Q: The target is antibiotic biosynthesis monooxygenase from a candidate division Zixibacteria bacterium.

Target sequence: MMIPIIIRHKVNDYTSWKTEFDAFAETRKSSGEKSYRILHPSTDPNDLVLLFEWESTEKAETFLRSPELKAAMERAGVAEEPQVEFFKQVDFGKV

Starting antibody Fv, numbered sequentially along each chain: VH: EVQLQESGPSLVKPSQTLSLTCSVTGDTESVDGLSWIRKFPGNKLEYMGYISDEGLTDYHPSLKSRISITRDTSKNQHYLQLSSVTTEDTATYYCANELFNYWGEGTLVTVSA VL: DIVLTQSPATLSVTPGDSVSLSCRASQSRSQMFHWYQQKSHESPRLLIKYASESTSGIPSRFSGSGSGTDFTLSINSVETEDFGMYFCQQSRFYLVTFGGGTKLEIK

In silico complex, binder last:
């Protein structure tokens, strides 16, 4: 059963951040990530909203607390402490 | 099932280094990173820091200059060192896994002249 | 950075009473919020994870609720084995904070 997670933070430069985000992909996968989507407001391309699907809440908490993630965020130029929220999916549809 | 057990001296003199061992037995693969927590006489809990499965550490900022957490994976042991102790470091010390769902029994360490 | 304030500090009750223990966070939006029980001469035990999820082996009389900054642990019909300390705890990335605790004692 997958858990939707939203993470929001600003970055100093999207291109530099994305390079580091991609380099961290195997660590995220082994930590339980199943998918991601990256969004930003049309007015600010450095204000990132990350939509994740994660294997479980416990695996997500372990990953989010790790010093490895802290170091990766520092290298990637994350400009502020991320906001994190776990969700339950209550509906889904295609039109 | 996993067991965590703290060991070390129960009495330490001021200015000395407090040294504790956490031994992990049973289902050792159920223990990922390992944390140290202490409980002061007044029932206040303080997270001290942890060491990840890959050996990286993170420490509470108030302890960063005095604390060292290390491990020996061949022995399934983790170690806490806290230097320059004072009577304010008197507490029951626990080890626990990263998500705090497995705790050791705790060991009381008294810092006294 | 995040302070968890538990209230009341001490709660005196008769077995059979139903009670609520409060934990207030100084900043909102932590979903990684947990409750622990610690009886005399024992180590802490995880009761409720992620604000409202029960853990294996915990009696159904324990429940959790809340979001944002305000979280509650409820005990329906307190039993004599429930007396002891109760702590809330949050994680926000590498930041871990425990509350000051509530002592549940016999009246």
């Amino acid at each position: 059963m997958m858990i939707p997670i939203i993470i929001r933070h600003k970055v100093n430069d999207y291109t530099s951040w994305k390079t580091e985000f991609d380099a961290f992909a195997e660590t995220r996968k082994s930590s339980g990530e199943k998918s991601y989507r990256i969004l930003h407001p049309s007015t600010d391309p450095n204000d990132l909203v990350l939509l994740f699907e994660w294997e479980s809440t416990e695996k997500a908490e372990t990953f989010l607390r790790s010093p490895e993630l802290k170091a990766a965020m520092e290298r990637a130029g994350v400009a502020e402490e991320p906001q994190v929220e776990f969700f339950k999916q209550v509906d889904f549809g295609k039109v | 099932e996993v067991q965590l057990q703290e060991s070390g001296p129960s009495l330490v003199k001021p200015s000395q280094t407090l040294s504790l061992t956490c031994s992990v037995t049973g289902d050792t693969e159920s223990v990922d990173g390992l944390s140290w927590i202490r409980k002061f006489p007044g029932n206040k809990l303080e997270y001290m820091g942890y060491i990840s499965d890959e050996g990286l550490t993170d420490y509470h900022p108030s302890l960063k200059s005095r604390i060292s957490i290390t491990r020996d994976t061949s022995k399934n042991q983790h170690y806490l060192q806290l230097s320059s102790v004072t009577t304010e470091d008197t507490a029951t010390y626990y080890c626990a896994n990263e998500l705090f769902n497995y705790w050791g029994e705790g060991t009381l360490v008294t810092v006294s002249a | 950075d995040i302070v968890l304030t538990q209230s009341p500090a001490t709660l005196s009750v008769t077995p059979g009473d139903s009670v609520s223990l409060s934990c207030r966070a100084s900043q909102s939006r932590s979903q990684m919020f947990h409750w622990y029980q610690q009886k005399s001469h024992e180590s802490p035990r995880l009761l409720i994870k992620y604000a409202s999820e029960s853990t294996s082996g915990i009696p159904s009389r324990f429940s959790g609720s809340g979001s944002g900054t305000d979280f509650t642990l409820s005990i329906n019909s307190v039993e004599t084995e429930d007396f002891g300390m109760y702590f809330c705890q949050q994680s926000r990335f590498y930041l871990v904070t425990f509350g000051g605790g509530t002592k549940l004692e016999i009246k």

A: All structures and binding effects here are predictions, and none of these binders has been made or tested.

Q: What does tryptophan in place of light Phe93, in CDR-L3, do in the first trial?

A: Predicted binding is essentially unchanged, so the starting design remains the reference. Phenylalanine rests against target Leu64, Leu69, Met73, Pro82 and Val84. Tryptophan keeps these neighbors, reaches target Ile7 and Glu81, and hydrogen-bonds to the Pro82 backbone, without evident benefit.

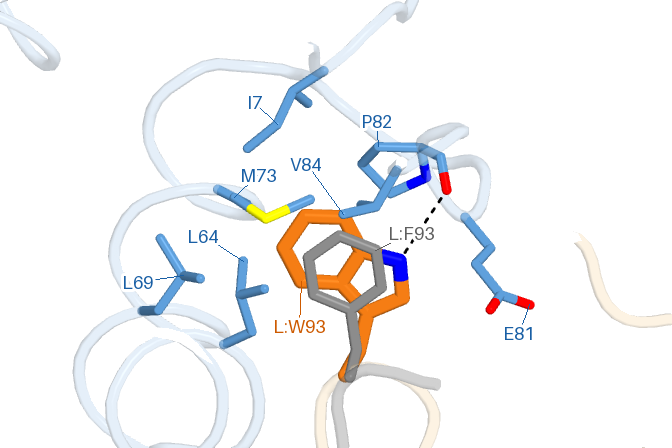
Tryptophan (orange) in place of light Phe93 (gray), with target residues in blue, including Leu64, Met73 and Pro82. Here and below, any dashes link polar atoms that lie close in one sampled model; the text goes by what most predictions agree on, which may be fewer bonds.

Q: What about aspartate in place of heavy Ser35, histidine in place of heavy Leu99 and threonine in place of light Tyr50?

A: The calculation disfavors this set, and it is dropped. Heavy Ser35 only grazes target Arg65, but heavy Leu99 and light Tyr50 both lie against target Glu58 and Glu61, the tyrosine also hydrogen-bonding to Glu61. The variant has no reliable pose, so its contacts cannot be compared.

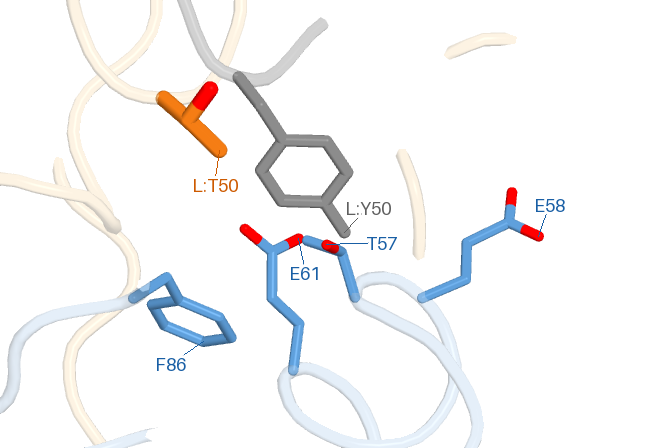
Threonine in place of light Tyr50, with target Thr57, Glu58, Glu61 and Phe86.

Q: And lysine in place of heavy Glu54, in CDR-H2?

A: Predicted binding is much stronger, and this becomes the reference. The glutamate sits near target Glu68, acid facing acid, whereas lysine lies against that residue. Relief of repulsion is the likely reason, although no salt bridge appears and heavy Asp53 now approaches Glu68.

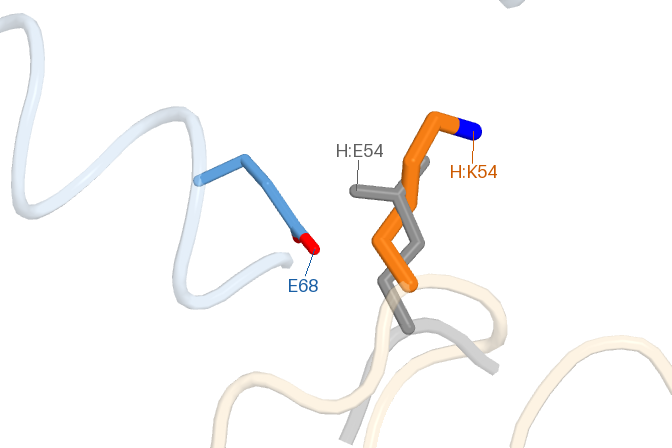
Lysine in place of heavy Glu54, with target Glu68.

Q: How does a trial fare with serine in place of heavy Lys54, lysine in place of heavy Leu99 and tyrosine in place of light Phe93?

A: It underperforms in silico, and the reference stands. Serine hydrogen-bonds to target Glu68 but gives up the positive charge. The new lysine merely brushes target Glu58 and Thr62, without leucine's packing, and tyrosine misses target Leu64 and Val84. Any of these could contribute.

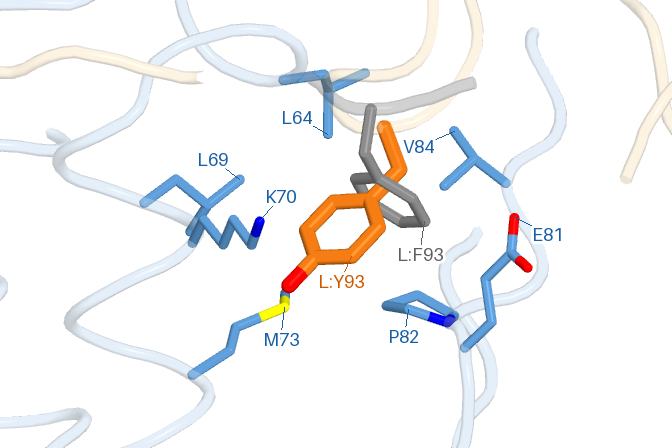
Tyrosine in place of light Phe93, with target residues including Leu64, Leu69, Met73 and Val84.

Q: What happens with leucine in place of light Val96, in CDR-L3?

A: Predicted binding is reduced, so valine stays. Valine fits against target Arg65, while leucine hardly reaches it. Light Ser91 also loses its packing on Arg65, and heavy Leu99 on target Glu61, suggesting that the longer side chain unsettles its neighbors.

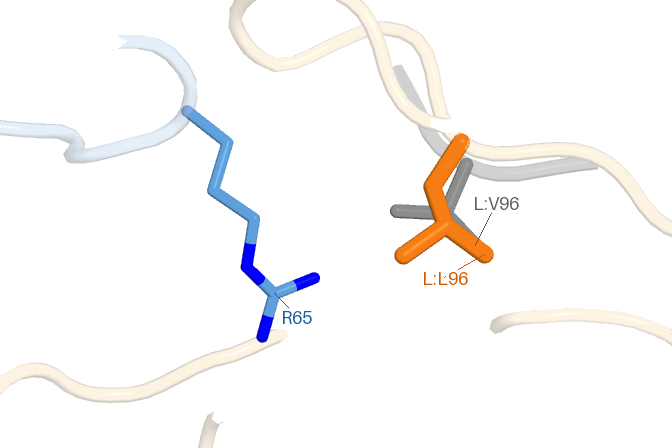
Leucine in place of light Val96, with target Arg65.

Q: And tryptophan in place of heavy Tyr50, in CDR-H2?

A: The calculation shows no clear preference, and tyrosine is retained. Both rings rest on target Pro67. Tryptophan extends to target Arg65 and Ser66, but that extra surface appears to add little.

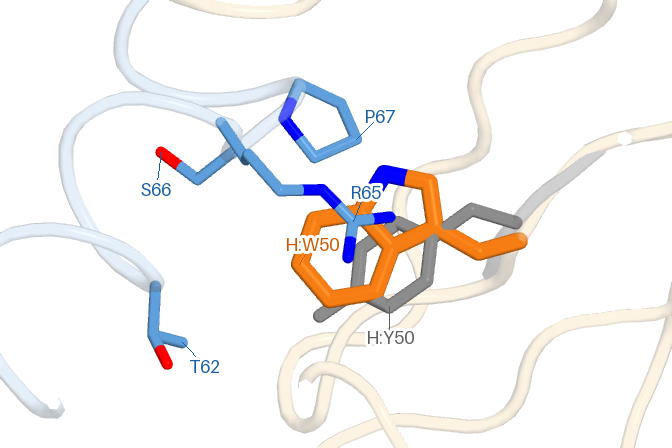
Tryptophan in place of heavy Tyr50, with target Arg65, Ser66 and Pro67.

Q: What comes of isoleucine in place of light Gln31 with tryptophan in place of light Tyr94?

A: Predicted binding is improved, and both replacements enter the reference. Glutamine has no stable contact in the preceding reference, whereas isoleucine meets target Val84 and Phe86. Tryptophan keeps tyrosine's contact with target Lys70 and adds Met73. Both plausibly cover more nonpolar surface, though their contributions cannot be separated. Light Arg29 also gains a salt bridge to target Glu81.

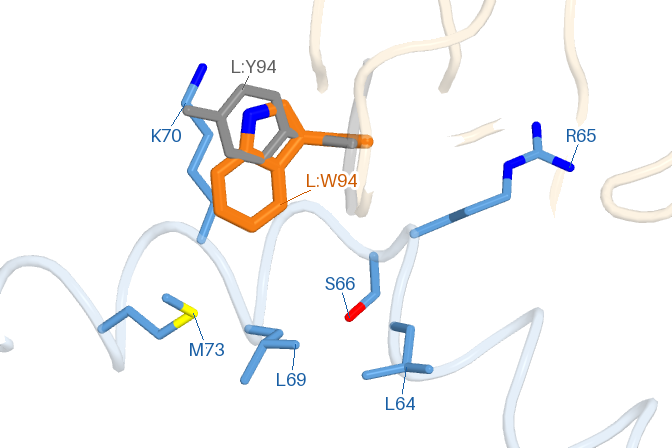
Tryptophan in place of light Tyr94, with target residues including Lys70 and Met73.

Q: How about alanine in place of heavy Leu56 and methionine in place of light Phe93?

A: Predicted binding is weaker, and neither is kept. Alanine still touches target Pro67 and Glu68, but heavy Lys54 loses Glu68. Methionine holds target Leu64 and Pro82 and picks up Met73, while letting go of Leu69, Glu81 and Val84. Either replacement could be responsible.

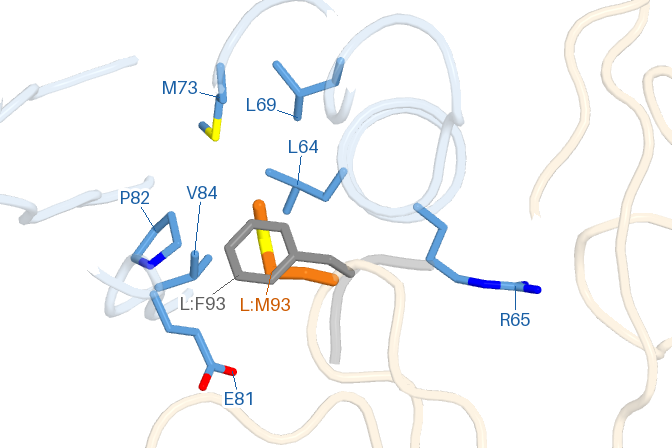
Methionine in place of light Phe93, with target residues including Leu64, Met73, Pro82 and Val84.

Q: What about aspartate in place of heavy Glu98, in CDR-H3, and valine in place of light Arg29, in CDR-L1?

A: The pair outperforms in silico and becomes the reference. The shorter acid hydrogen-bonds to target Thr62, which glutamate only leans on, and the backbone hydrogen bond with target Arg65 persists. Valine gives up the salt bridge to target Glu81, while light Ser30 gains a hydrogen bond to target Glu85. Better polar pairing may outweigh the lost bridge.

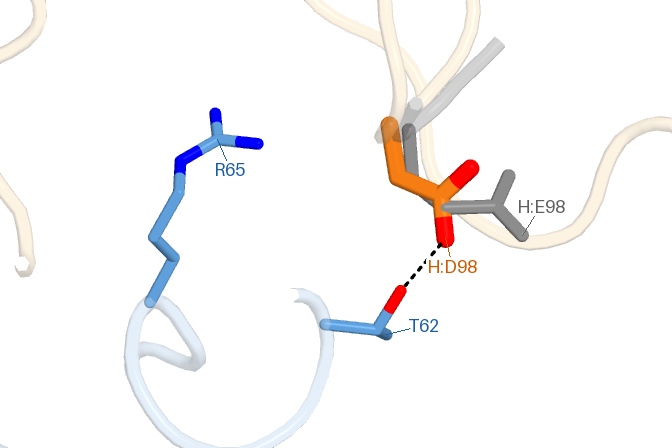
Aspartate in place of heavy Glu98, with target Thr62 and Arg65.

Q: And aspartate in place of light Trp94?

A: Predicted binding is far weaker, so tryptophan remains. In the reference it hydrogen-bonds to the backbone of target Leu64 and Ser66 and nestles against Arg65, Leu69, Lys70 and Met73. Aspartate trades this for a salt bridge to Lys70 and sits near the like-charged target Glu81. Light Arg92 also loses its bridge to Glu81. The site appears to need the large ring more than a charge partner.

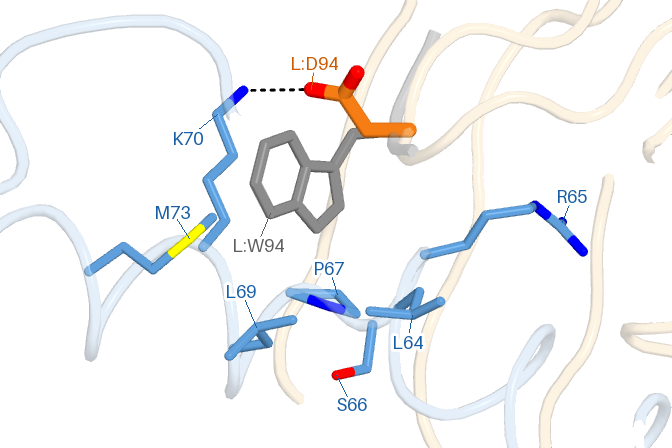
Aspartate in place of light Trp94, with target Leu64, Ser66, Leu69, Lys70 and Met73.

Q: What follows from phenylalanine in place of heavy Leu56 and lysine in place of light Arg92?

A: Predicted binding is about the same, and the reference holds. Phenylalanine covers target Pro67 and Glu68 as leucine does. Lysine keeps arginine's contact with target Val84 but loses the salt bridge to Glu81, which therefore seems dispensable in this combination.

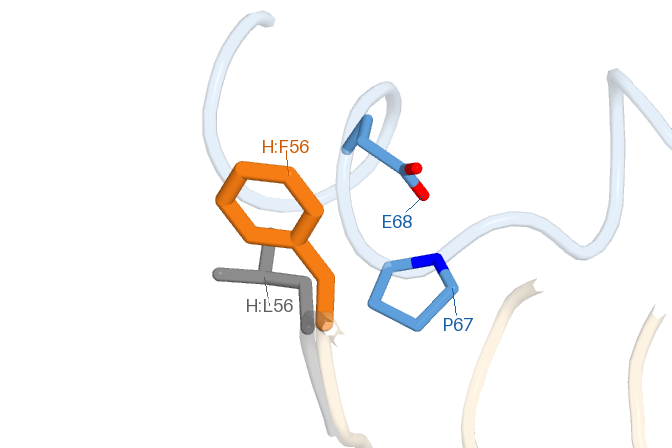
Phenylalanine in place of heavy Leu56, with target Pro67 and Glu68.

Q: How do leucine in place of light Tyr50, asparagine in place of light Arg92 and histidine in place of light Phe93 fare?

A: They are strongly disfavored by the calculation and discarded. Leucine, in CDR-L2, retains target Thr57 but loses tyrosine's hold on Glu58 and Glu61. Asparagine swaps the bridge to target Glu81 for a hydrogen bond to the Val84 backbone. Histidine leaves target Leu64, Pro82 and Val84 for Glu81. Light Trp94 also loses part of its grip, so the cause may be shared.

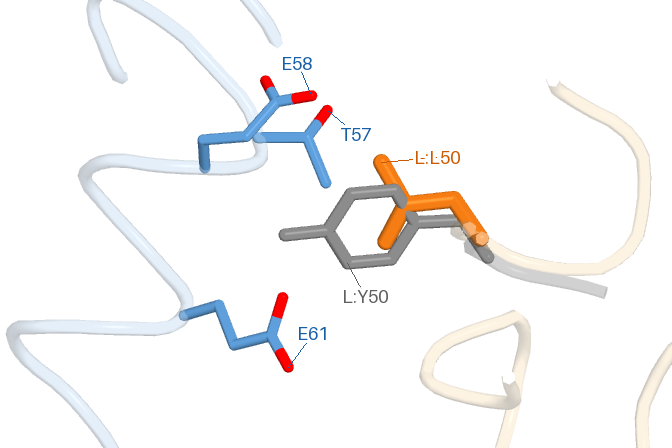
Leucine in place of light Tyr50, with target Thr57, Glu58 and Glu61.

Q: And leucine in place of light Ile31 with asparagine in place of light Tyr50?

A: Predicted binding is greatly reduced, leaving the reference as it is. Isoleucine contacts target Phe86, and tyrosine spans target Thr57, Glu58 and Glu61. No dependable pose emerges for the variant, so contacts cannot explain the drop.

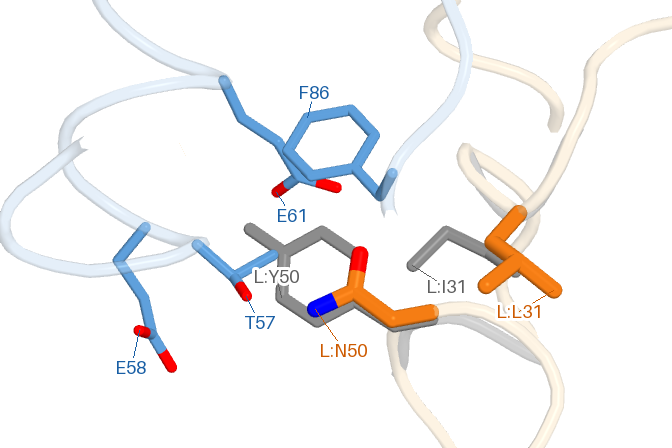
Asparagine in place of light Tyr50 and leucine in place of light Ile31, with target Thr57, Glu58, Glu61 and Phe86.

Q: What about phenylalanine in place of heavy Tyr50, alanine in place of heavy Thr57 and leucine in place of light Phe93?

A: The calculation favors this set, which becomes the reference. The heavy ring still rests on target Pro67, and alanine, like threonine, only skims it. Leucine exchanges target Leu64, Pro82 and Val84 for Glu81. These contacts do not readily explain the gain. It may arise elsewhere, as heavy Asp58 settles against target Lys70 and light Ser30 hydrogen-bonds to the target Phe86 backbone.

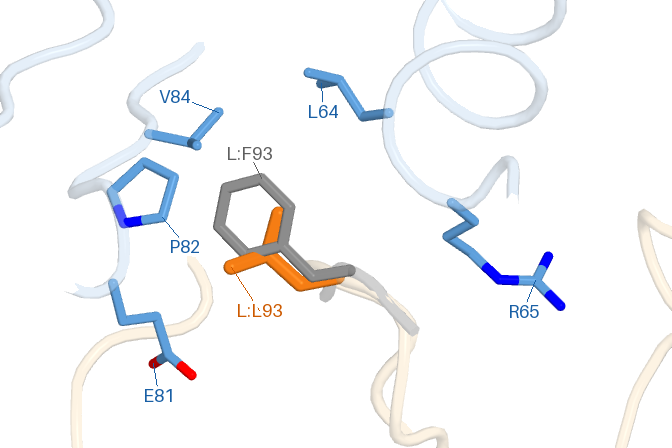
Leucine in place of light Phe93, with target Leu64, Glu81, Pro82 and Val84.

Q: And histidine in place of heavy Asp32, in CDR-H1?

A: Predicted binding is effectively unchanged, and aspartate stays. Neither side chain makes lasting contact with the target, which probably explains the indifference.

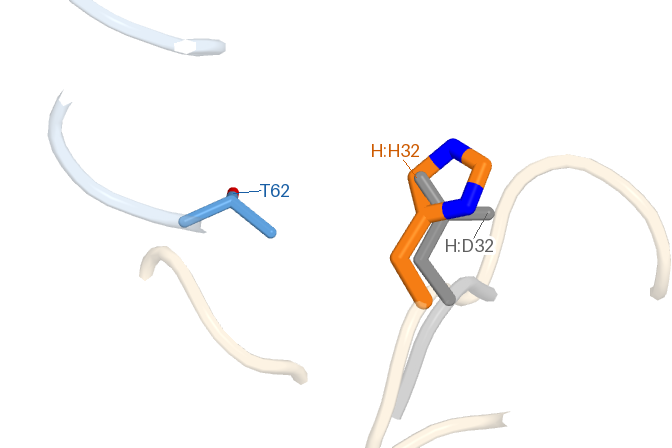
Histidine in place of heavy Asp32, with target Thr62.

Q: What about valine in place of heavy Ala57 and serine in place of light Tyr50?

A: This pair underperforms in silico and is set aside. Valine is as marginal to target Pro67 as alanine. Serine preserves the hydrogen bond to target Glu61 but loses the ring's packing on Thr57, Glu58 and Glu61, suggesting that the hydrogen bond alone is insufficient.

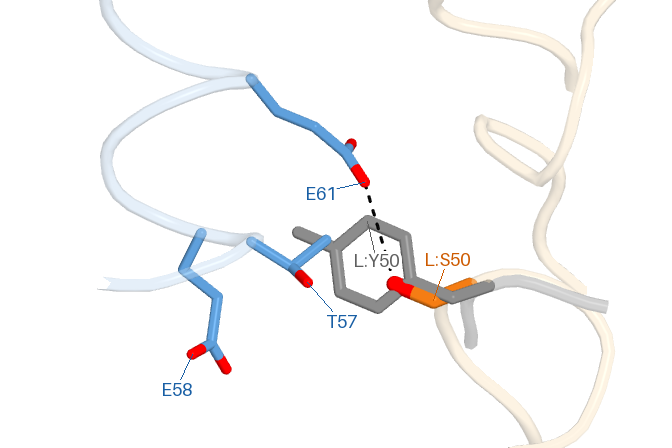
Serine in place of light Tyr50, with target Thr57, Glu58 and Glu61.

Q: Which design is best overall?

A: The current reference, whose predicted binding is much stronger than the starting design's, with a confidently modelled interface. It carries heavy Phe50, Lys54, Ala57 and Asp98, and light Val29, Ile31, Leu93 and Trp94.

Final sequence: VH: EVQLQESGPSLVKPSQTLSLTCSVTGDTESVDGLSWIRKFPGNKLEYMGFISDKGLADYHPSLKSRISITRDTSKNQHYLQLSSVTTEDTATYYCANDLFNYWGEGTLVTVSA VL: DIVLTQSPATLSVTPGDSVSLSCRASQSVSIMFHWYQQKSHESPRLLIKYASESTSGIPSRFSGSGSGTDFTLSINSVETEDFGMYFCQQSRLWLVTFGGGTKLEIK

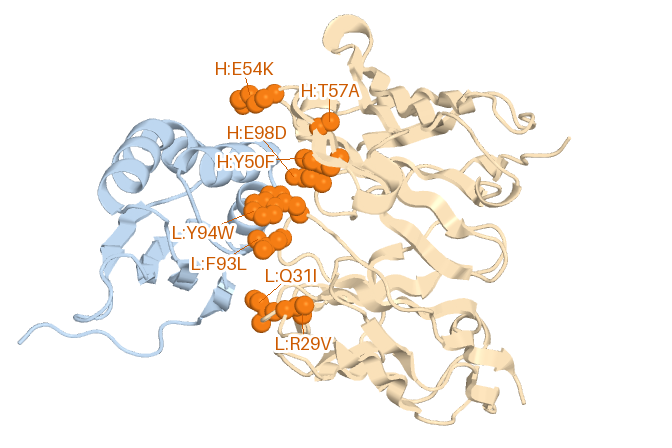
The final complex, with the target pale blue, the binder pale orange and side chains that differ from the start as orange spheres.

Q: What does this target want from a binder?

A: The clearest predictions favor lysine at heavy 54, facing target Glu68, tryptophan at light 94, beside target Leu69, Lys70 and Met73, and compact valine at light 96, against target Arg65. Acids at heavy 54 or light 94, and leucine at light 96, are disfavored.

They also favor keeping light Tyr50 over target Thr57, Glu58 and Glu61. Every trial with a smaller residue there underperforms, though each includes other replacements. Light Ile31 on target Phe86, heavy Asp98 at target Thr62 and heavy Leu99 on target Glu58 and Glu61 likewise have support only from combinations.

An aromatic ring at heavy 50 and a sizeable nonpolar residue at heavy 56 suit target Pro67 in the models. Enlarging the ring at heavy 50 or light 93 brings no predicted gain, so the calculation appears to reward matched charge and shape more than added bulk.